Designing a nanobody against a Butyricimonas faecalis immunoglobulin domain

The chemical problem at this site is how to cover exposed hydrocarbon while satisfying the polar groups scattered through it. The target, an immunoglobulin domain-containing protein from Butyricimonas faecalis, presents leucines, isoleucines and a valine on loops and strands, mixed with serines, a glutamate and accessible backbone. Burying the greasy parts generally pays, while burying a polar group without a partner costs.

Target sequence: MLVIISLLFTGFTSKEEKRLDIPLMLTDMLQQNLPPKILSATPLSLEIVIKEGDRATFSITFEKAEAGAKVSVTREGGSLGENCIYSSNESSVNVTIINTRMEDAGRYVITLTNKYGSTSILFSVYVAPDFTISE

Starting nanobody (VHH): QVKLEESGGGLVQAGRSLRLSCAASEHFSSLNVMGWFRQAPGKERESVAVINLRYGLTSYADSVKGRFTISRDNAKKTLYLQMNSLKPEDTAVYYCAAGYRGENTFSSWGQGTQVTVSS

In silico complex, binder last:
């Protein structure tokens, strides 16, 4: 058993292995063993209070990584409306709800996923009636 | 409503540091956001630093980025503002403020503590 374990390590640590590479490889693995990291959010309250008919926006920034992160935007208890549009790049996600309606009120979740896990942040959208519209 | 009490203000020379404290009467779990605001004589009150209490995310005014750090101690129900490399332009009354979930505003305010930075 010990000989088999030694052969496996000798296999990757063969005479061609450079010891200087082992500390660097381990450092890279440790730095890359984390779920995505959110750096900022707008608004910082994570709460959007908006009048019916207006445009609602919210966004995050996150730490750029070479492998990137998969972005999804979902809504608790429902689907995103056709009036909800989002875009992303390697370090940010922006969500916009155009001509906000009463049914657009709710909880919106931005989820970032890499091979080490997922990180999520929840925004609450509150929609107030526009009494001038009903007049 | 949460009661907020600032302390740690005073007179300090430019280039030095000061730490402000804000004691809250409630545990932070009932709050959504907290922050530090300041008002210089003859000027409007401005945001200095804000923290989201659930996620720990922060935002700073451009004039204080890299010099000021907002932090908190949940067990002590205390918010802090570490102010490094102070400038005469930082002279103001500093206010601690808090907002509850669903309010979309800072509804609770302390009485303020004076910070004076001499050149």
């Amino acid at each position: 058993m010990l000989v088999i374990i030694s052969l496996l390590f000798t296999g990757f640590t063969s005479k061609e292995e450079k010891r200087l590479d082992i500390p660097l490889m381990l450092t890279d693995m440790l730095q890359q063993n984390l779920p995505p990291k959110i750096l900022s959010a707008t608004p910082l309250s994570l709460e959007i209070v908006i009048k019916e008919g207006d445009r609602a926006t919210f966004s995050i920034t996150f730490e750029k990584a070479e492998a990137g992160a998969k972005v999804s935007v979902t809504r608790e208890g429902g689907s995103l409306g056709e009036n909800c549009i989002y875009s992303s790049n390697e370090s940010s996600v922006n969500v916009t709800i155009i001509n906000t309606r009463m049914e657009d009120a709710g909880r919106y979740v931005i989820t970032l996923t890499n091979k080490y896990g997922s990180t999520s942040i929840l925004f609450s959208v509150y929609v107030a009636p526009d009494f001038t519209i009903s007049e | 409503q949460v009661k907020l009490e600032e302390s740690g203000g005073g007179l300090v020379q430019a280039g030095r540091s000061l730490r402000l404290s804000c004691a809250a009467s409630e545990h932070f779990s009932s709050l959504n956001v907290m922050g530090w605001f300041r008002q210089a004589p003859g000027k409007e009150r401005e945001s200095v630093a804000v923290i989201n209490l659930r996620y720990g995310l922060t935002s700073y005014a451009d004039s204080v980025k890299g010099r000021f750090t907002i932090s908190r101690d949940n067990a002590k129900k205390t918010l802090y503002l570490q102010m490094n490399s102070l400038k005469p332009e930082d002279t103001a009354v500093y206010y601690c403020a808090a907002g509850y979930r669903g309010e979309n505003t800072f509804s609770s305010w302390g009485q303020g503590t004076q910070v004076t930075v001499s050149s």

The complexes here are all models, and every binding outcome is a prediction made from them rather than a measurement. Numbering runs sequentially along each chain, without an antibody scheme, and every substitution is in the binder.

In the starting model, the binder's CDR1 meets target S45 through N32 and V33. In CDR2, V50 and N52 lie against target L44, Y55 reaches target L46, I121 and L122, and L57 rests on target I38. In CDR3, the G102 backbone hydrogen-bonds to target E47, and N104 sits against target V49.

1. Binding to the target, given Y55R, is predicted to drop. The CDR2 tyrosine lies against target L46 and I121 and hydrogen-bonds to the backbone of target L122. With arginine, the model finds no reliable placement for the binder. A flexible, charged chain is probably a poor substitute for a flat ring on these aliphatic residues. Y55 stays.

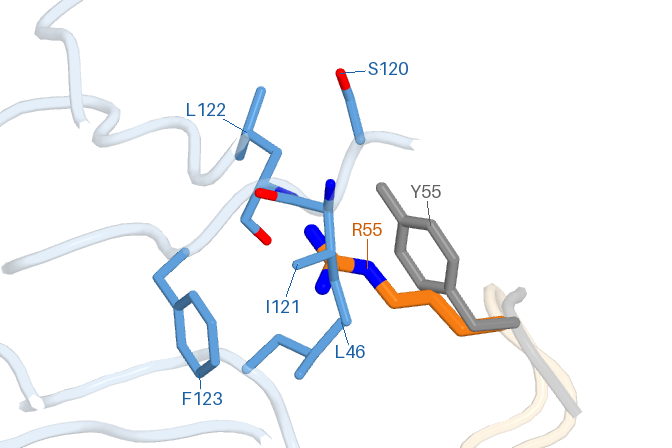
Y55R laid onto the earlier pose near target L46, I121 and L122, with the old side chain gray, the new one orange and target residues blue. Dashes in these pictures mark polar contacts in a single prediction; the description keeps to bonds found in a majority of the models.

2. Applied to the starting design, N52F is predicted to be roughly binding-neutral. N52 in CDR2 hydrogen-bonds to the target L44 backbone and nestles against target L44 and L46. Phenylalanine cannot make that bond, and the binder docks differently, with F52 against target N83, I85 and I98. The similar outcome thus describes another pose and says little about whether the original site accepts a ring. The substitution is not kept.

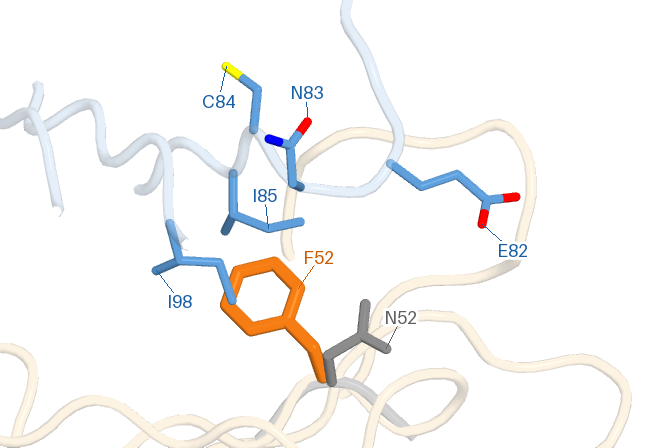
N52F with the old binder laid onto the new pose, near target N83, I85 and I98.

3. For the G102E variant, the predicted strength of binding shrinks sharply. G102 in CDR3 bonds to target E47 through its backbone, and the glutamate version has no dependable pose. Putting an acid beside an acid is a likely cause, though the loop may also need glycine's small size or flexibility. G102 stays.

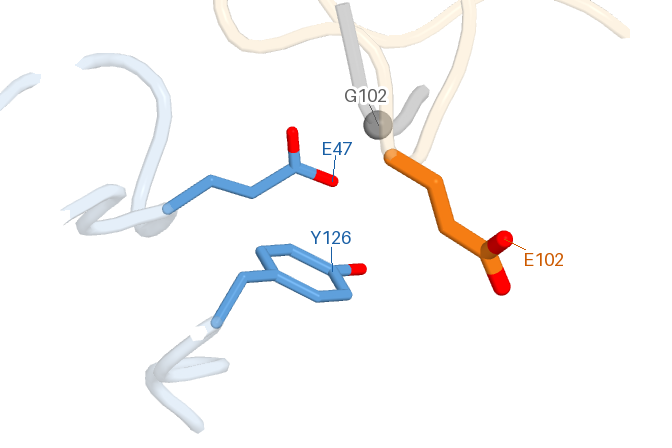
G102E with target E47 and Y126.

4. Predicted binding, given Y100L, falls. Y100 in CDR3 only grazes target E47, and leucine makes no consistent contact, while binder L57 picks up a contact with target S40. These small changes do not readily explain the loss; the ring may help support CDR3. Y100 is retained.

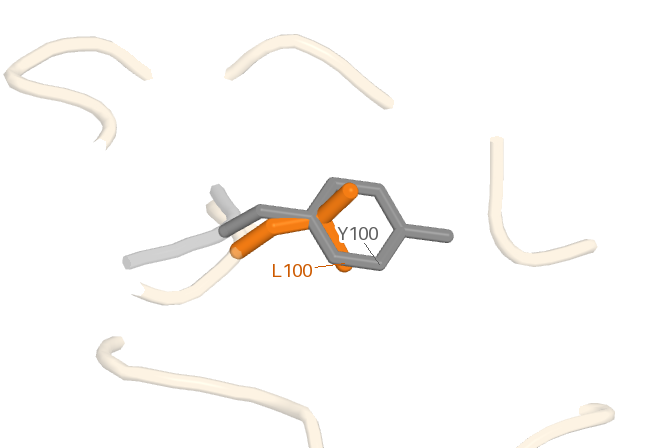
Y100L, with no target residue close enough to be drawn.

5. Applied to the starting design, T58N strongly disfavors binding in the model. T58 in CDR2 merely brushes target L44, yet with asparagine the binder has no trustworthy pose. So faint a contact cannot account for this, and an effect on local backbone shape is only a guess. The starting sequence remains the best design so far.

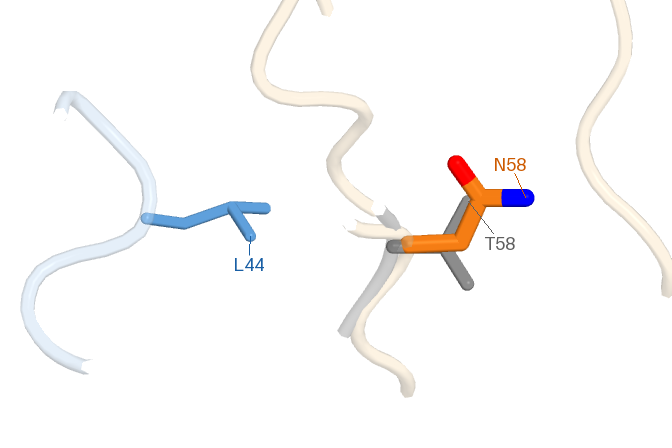
T58N laid onto the earlier pose, beside target L44.

6. For the R101Y variant, the computed strength of binding grows. Both the arginine and the tyrosine at this CDR3 position make only glancing contact with target E47, so the contacts leave the gain unexplained. A positive charge near that glutamate is apparently unnecessary, and the less flexible tyrosine may steady the loop. R101Y is carried forward.

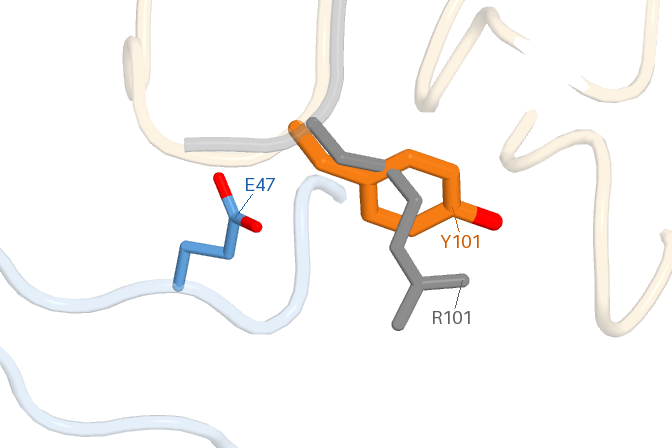
R101Y beside target E47.

7. Binding, given R54A on top of R101Y, is predicted to rise. Neither arginine nor alanine at this CDR2 position keeps a steady contact with the target, and a hydrogen bond from binder N104 to target S45, present in the preceding model, disappears. Any benefit is presumably indirect, perhaps from removing a long, charged chain between N52 and Y55. R54A/R101Y becomes the best design so far.

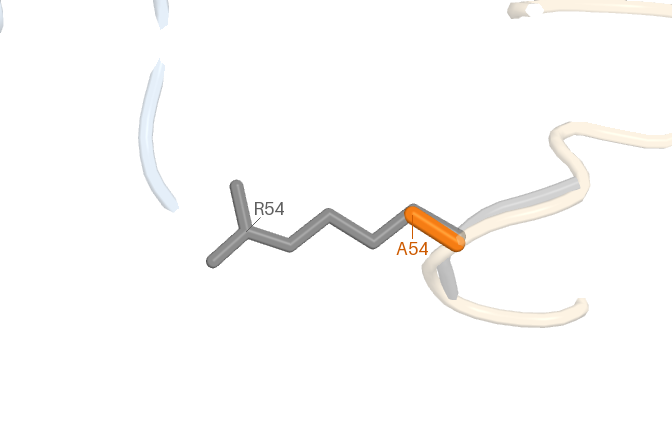
R54A, with no target residue near enough to be shown.

8. Applied to the best design so far, Y55F is predicted to disfavor binding heavily. Phenylalanine still lies against target I121, but loses both the hydrogen bond to the target L122 backbone and the contact with target L46. The two side chains differ only by a hydroxyl, which suggests that this group both supplies the bond and holds the ring in place. Y55 stays.

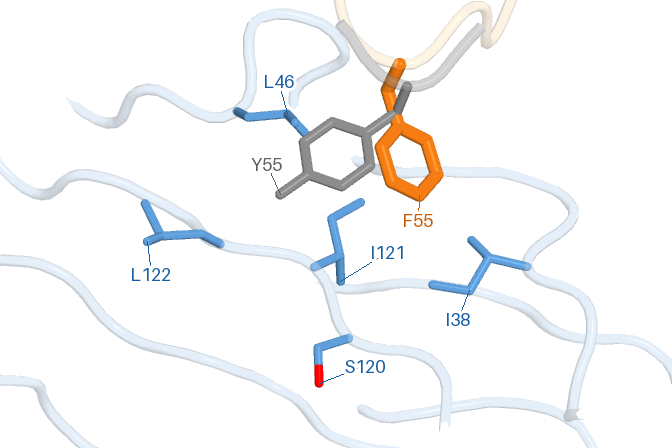
Y55F among target I38, L46, S120, I121 and L122.

9. For the T58P variant, the predicted strength of binding persists at about the same level. Threonine skims target L44, and proline skims target L39 as well. The threonine hydroxyl therefore seems dispensable. Proline and the branched threonine both restrict the backbone more than asparagine does, which might explain the contrast with design 5, although the backgrounds differ. T58P is not adopted.

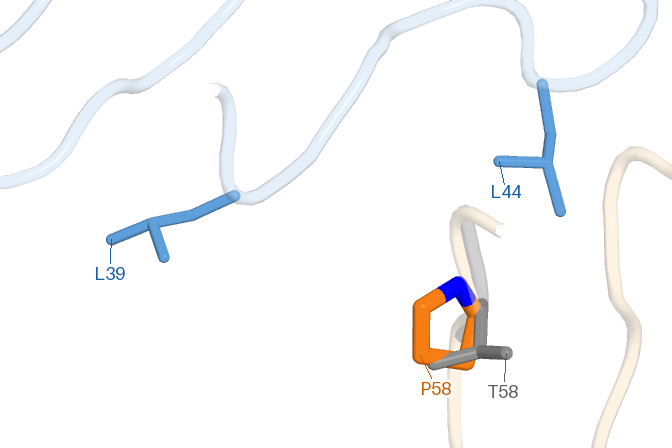
T58P near target L39 and L44.

10. Modeled binding, given N52F in the R54A/R101Y background, drops steeply. The asparagine's bond to the target L44 backbone and its fit against target L44 and L46 give way to a complex with no convincing pose. As in design 2, phenylalanine fails to reproduce the original arrangement, but here no alternative compensates. The same substitution can fare very differently in different backgrounds. N52 is retained.

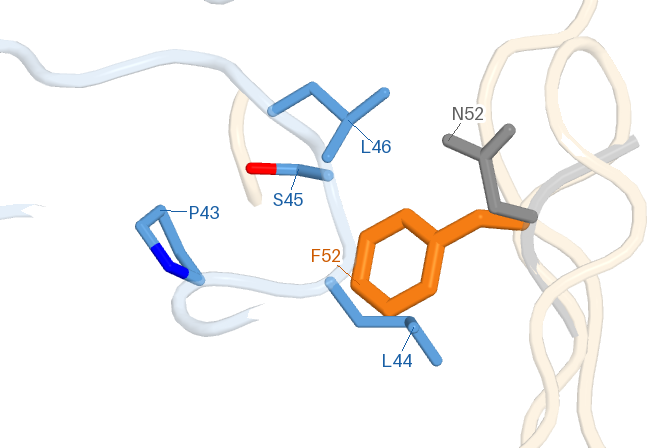
N52F laid onto the earlier pose, by target P43, L44, S45 and L46.

11. Applied to the best design so far, N52K strongly disfavors predicted binding. Again the binder cannot be placed reliably. Lysine can donate hydrogen bonds, but it is longer than asparagine and would bring a charge up against target L44 and L46. Together with the phenylalanine results, this points to a need for a short, neutral, polar side chain. N52 stays.

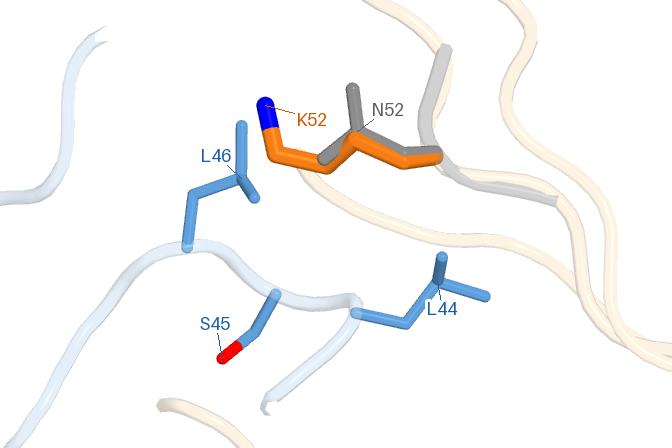
N52K laid onto the earlier pose, by target L44, S45 and L46.

12. For the N104S variant, the expected strength of binding holds roughly steady. N104 in CDR3 rests against target V49, whereas the shorter serine has no lasting target contact. That contact seems to contribute little, as is plausible for a polar amide against a hydrocarbon. With no gain, N104 remains.

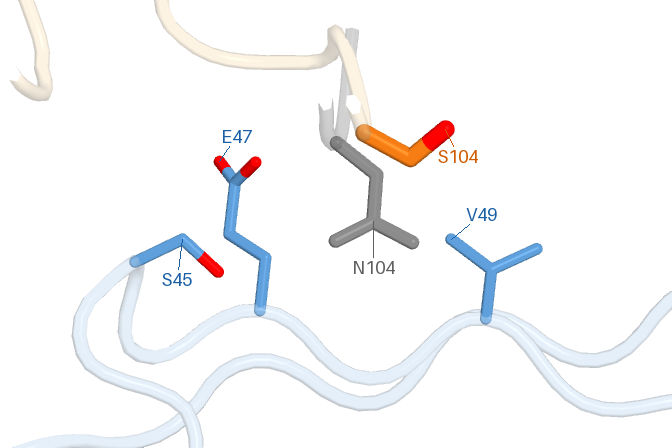
N104S near target S45, E47 and V49.

13. Binding, given Y55H, is predicted to fall a long way. Histidine keeps the contact with target L46 but loses target I121 and the bond to the target L122 backbone. The pose shifts, and binder N52 loses its own contact with target L46. Histidine is aromatic and polar but probably too short to span the site. Of the residues tried here, only tyrosine combines a ring with a hydrogen-bonding group at the needed reach, and it is kept.

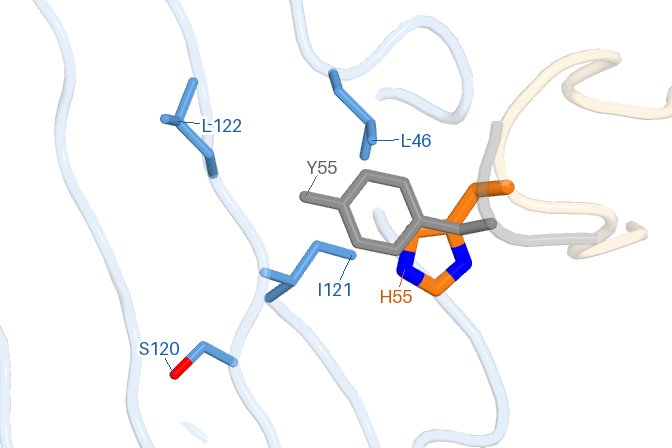
Y55H with target L46, S120, I121 and L122.

14. Applied to the best design so far, Y101D is computed to disfavor binding severely. Where tyrosine lightly touches target E47, aspartate puts a negative charge close to it. Repulsion is the natural inference, and it fits both arginine and tyrosine faring better here. A position with hardly any contact can still do harm through its charge. Y101 stays.

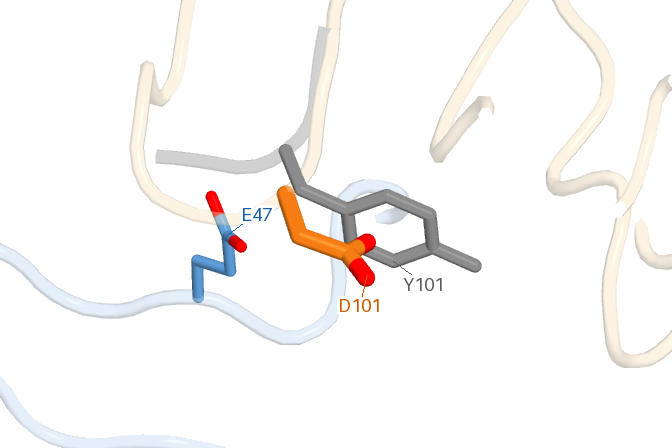
Y101D beside target E47.

15. For the E103L variant, the modeled strength of binding is about unchanged. Glutamate and leucine at this CDR3 position both just graze target E47. One might expect removing an acid to help after design 14, but this side chain probably points its charge far enough away to matter little. E103L is not carried forward.

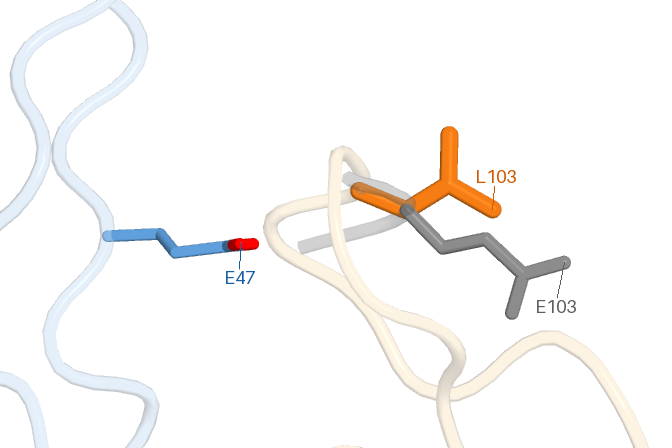
E103L near target E47.

16. Predicted binding, given V33L, rises. V33 in CDR1 lies against target S45, and leucine keeps that contact while also reaching target L44. The extra carbon likely buries more of a hydrophobic side chain that binder V50 and N52 already partly cover. V33L/R54A/R101Y is now the best design so far.

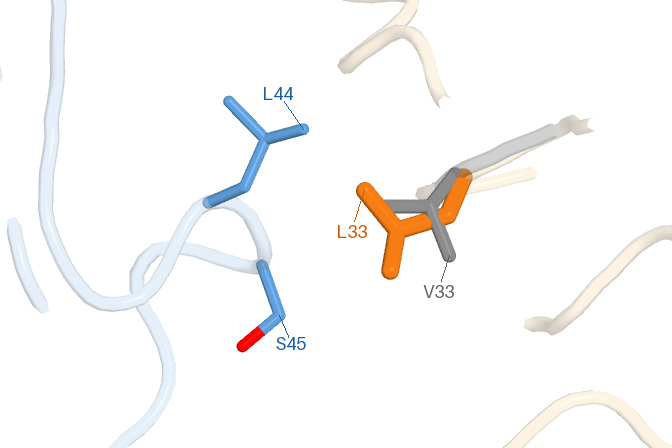
V33L against target L44 and S45.

17. Applied to the best design so far, E103Q is essentially binding-neutral in the prediction. Glutamine has the same marginal contact with target E47 as glutamate. It removes the charge while preserving the shape, so it supports the inference from design 15 that charge matters little at this position. E103 remains.

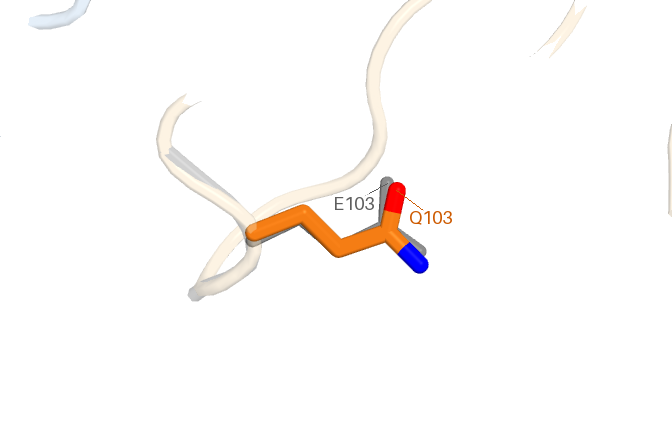
E103Q, with no target residue close enough to be drawn.

18. For the L57Q variant, the predicted strength of binding shrinks greatly. L57 in CDR2 sits against target I38, and with glutamine the model no longer settles on a reliable pose. Replacing hydrocarbon with an amide probably gives up hydrophobic burial and leaves a polar group in greasy surroundings. L57 stays.

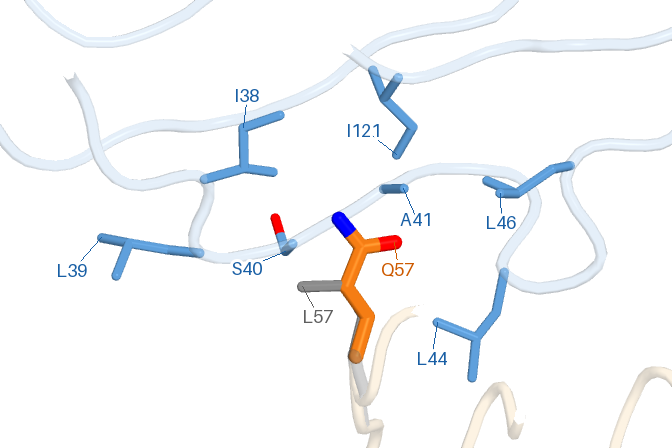
L57Q laid onto the earlier pose, near target I38, L39, L44, L46 and I121.

The best design overall is V33L/R54A/R101Y, predicted to bind far better than the start, with a confidently modeled interface. It keeps the starting contacts and adds binder L33 against target L44. Binder N32, still bonded to the target S45 backbone, now also lies against that serine and hydrogen-bonds to target E47, a change that cannot be assigned to any one substitution.

Final sequence: QVKLEESGGGLVQAGRSLRLSCAASEHFSSLNLMGWFRQAPGKERESVAVINLAYGLTSYADSVKGRFTISRDNAKKTLYLQMNSLKPEDTAVYYCAAGYYGENTFSSWGQGTQVTVSS

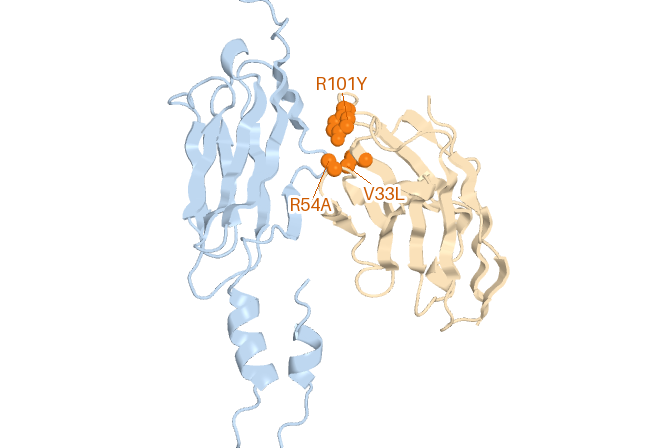
The whole final complex, with the target pale blue, the binder pale orange and side chains that differ from the start as orange spheres.

For this target, the predictions favor hydrophobic coverage anchored by well-placed hydrogen bonds. CDR2 appears to carry much of the interface. It wants a short neutral amide at binder position 52 for the target L44 backbone, tyrosine at 55 to span target L46 and I121 and reach the L122 backbone, and a hydrophobic residue such as leucine at 57 against target I38. In CDR1, leucine is favored over valine at 33, where it covers target L44 and S45. N32 and V50 also make contacts but were not varied.

Near target E47, the predictions favor keeping glycine at binder position 102 and tyrosine at 100 and 101. Alanine is preferred to arginine at 54, while 103 and 104 tolerate the replacements tried. The things to avoid are acids at 101 or 102, bulky or charged residues at 52, a shorter ring, a missing hydroxyl or an arginine at 55, a polar amide at 57, and asparagine at 58.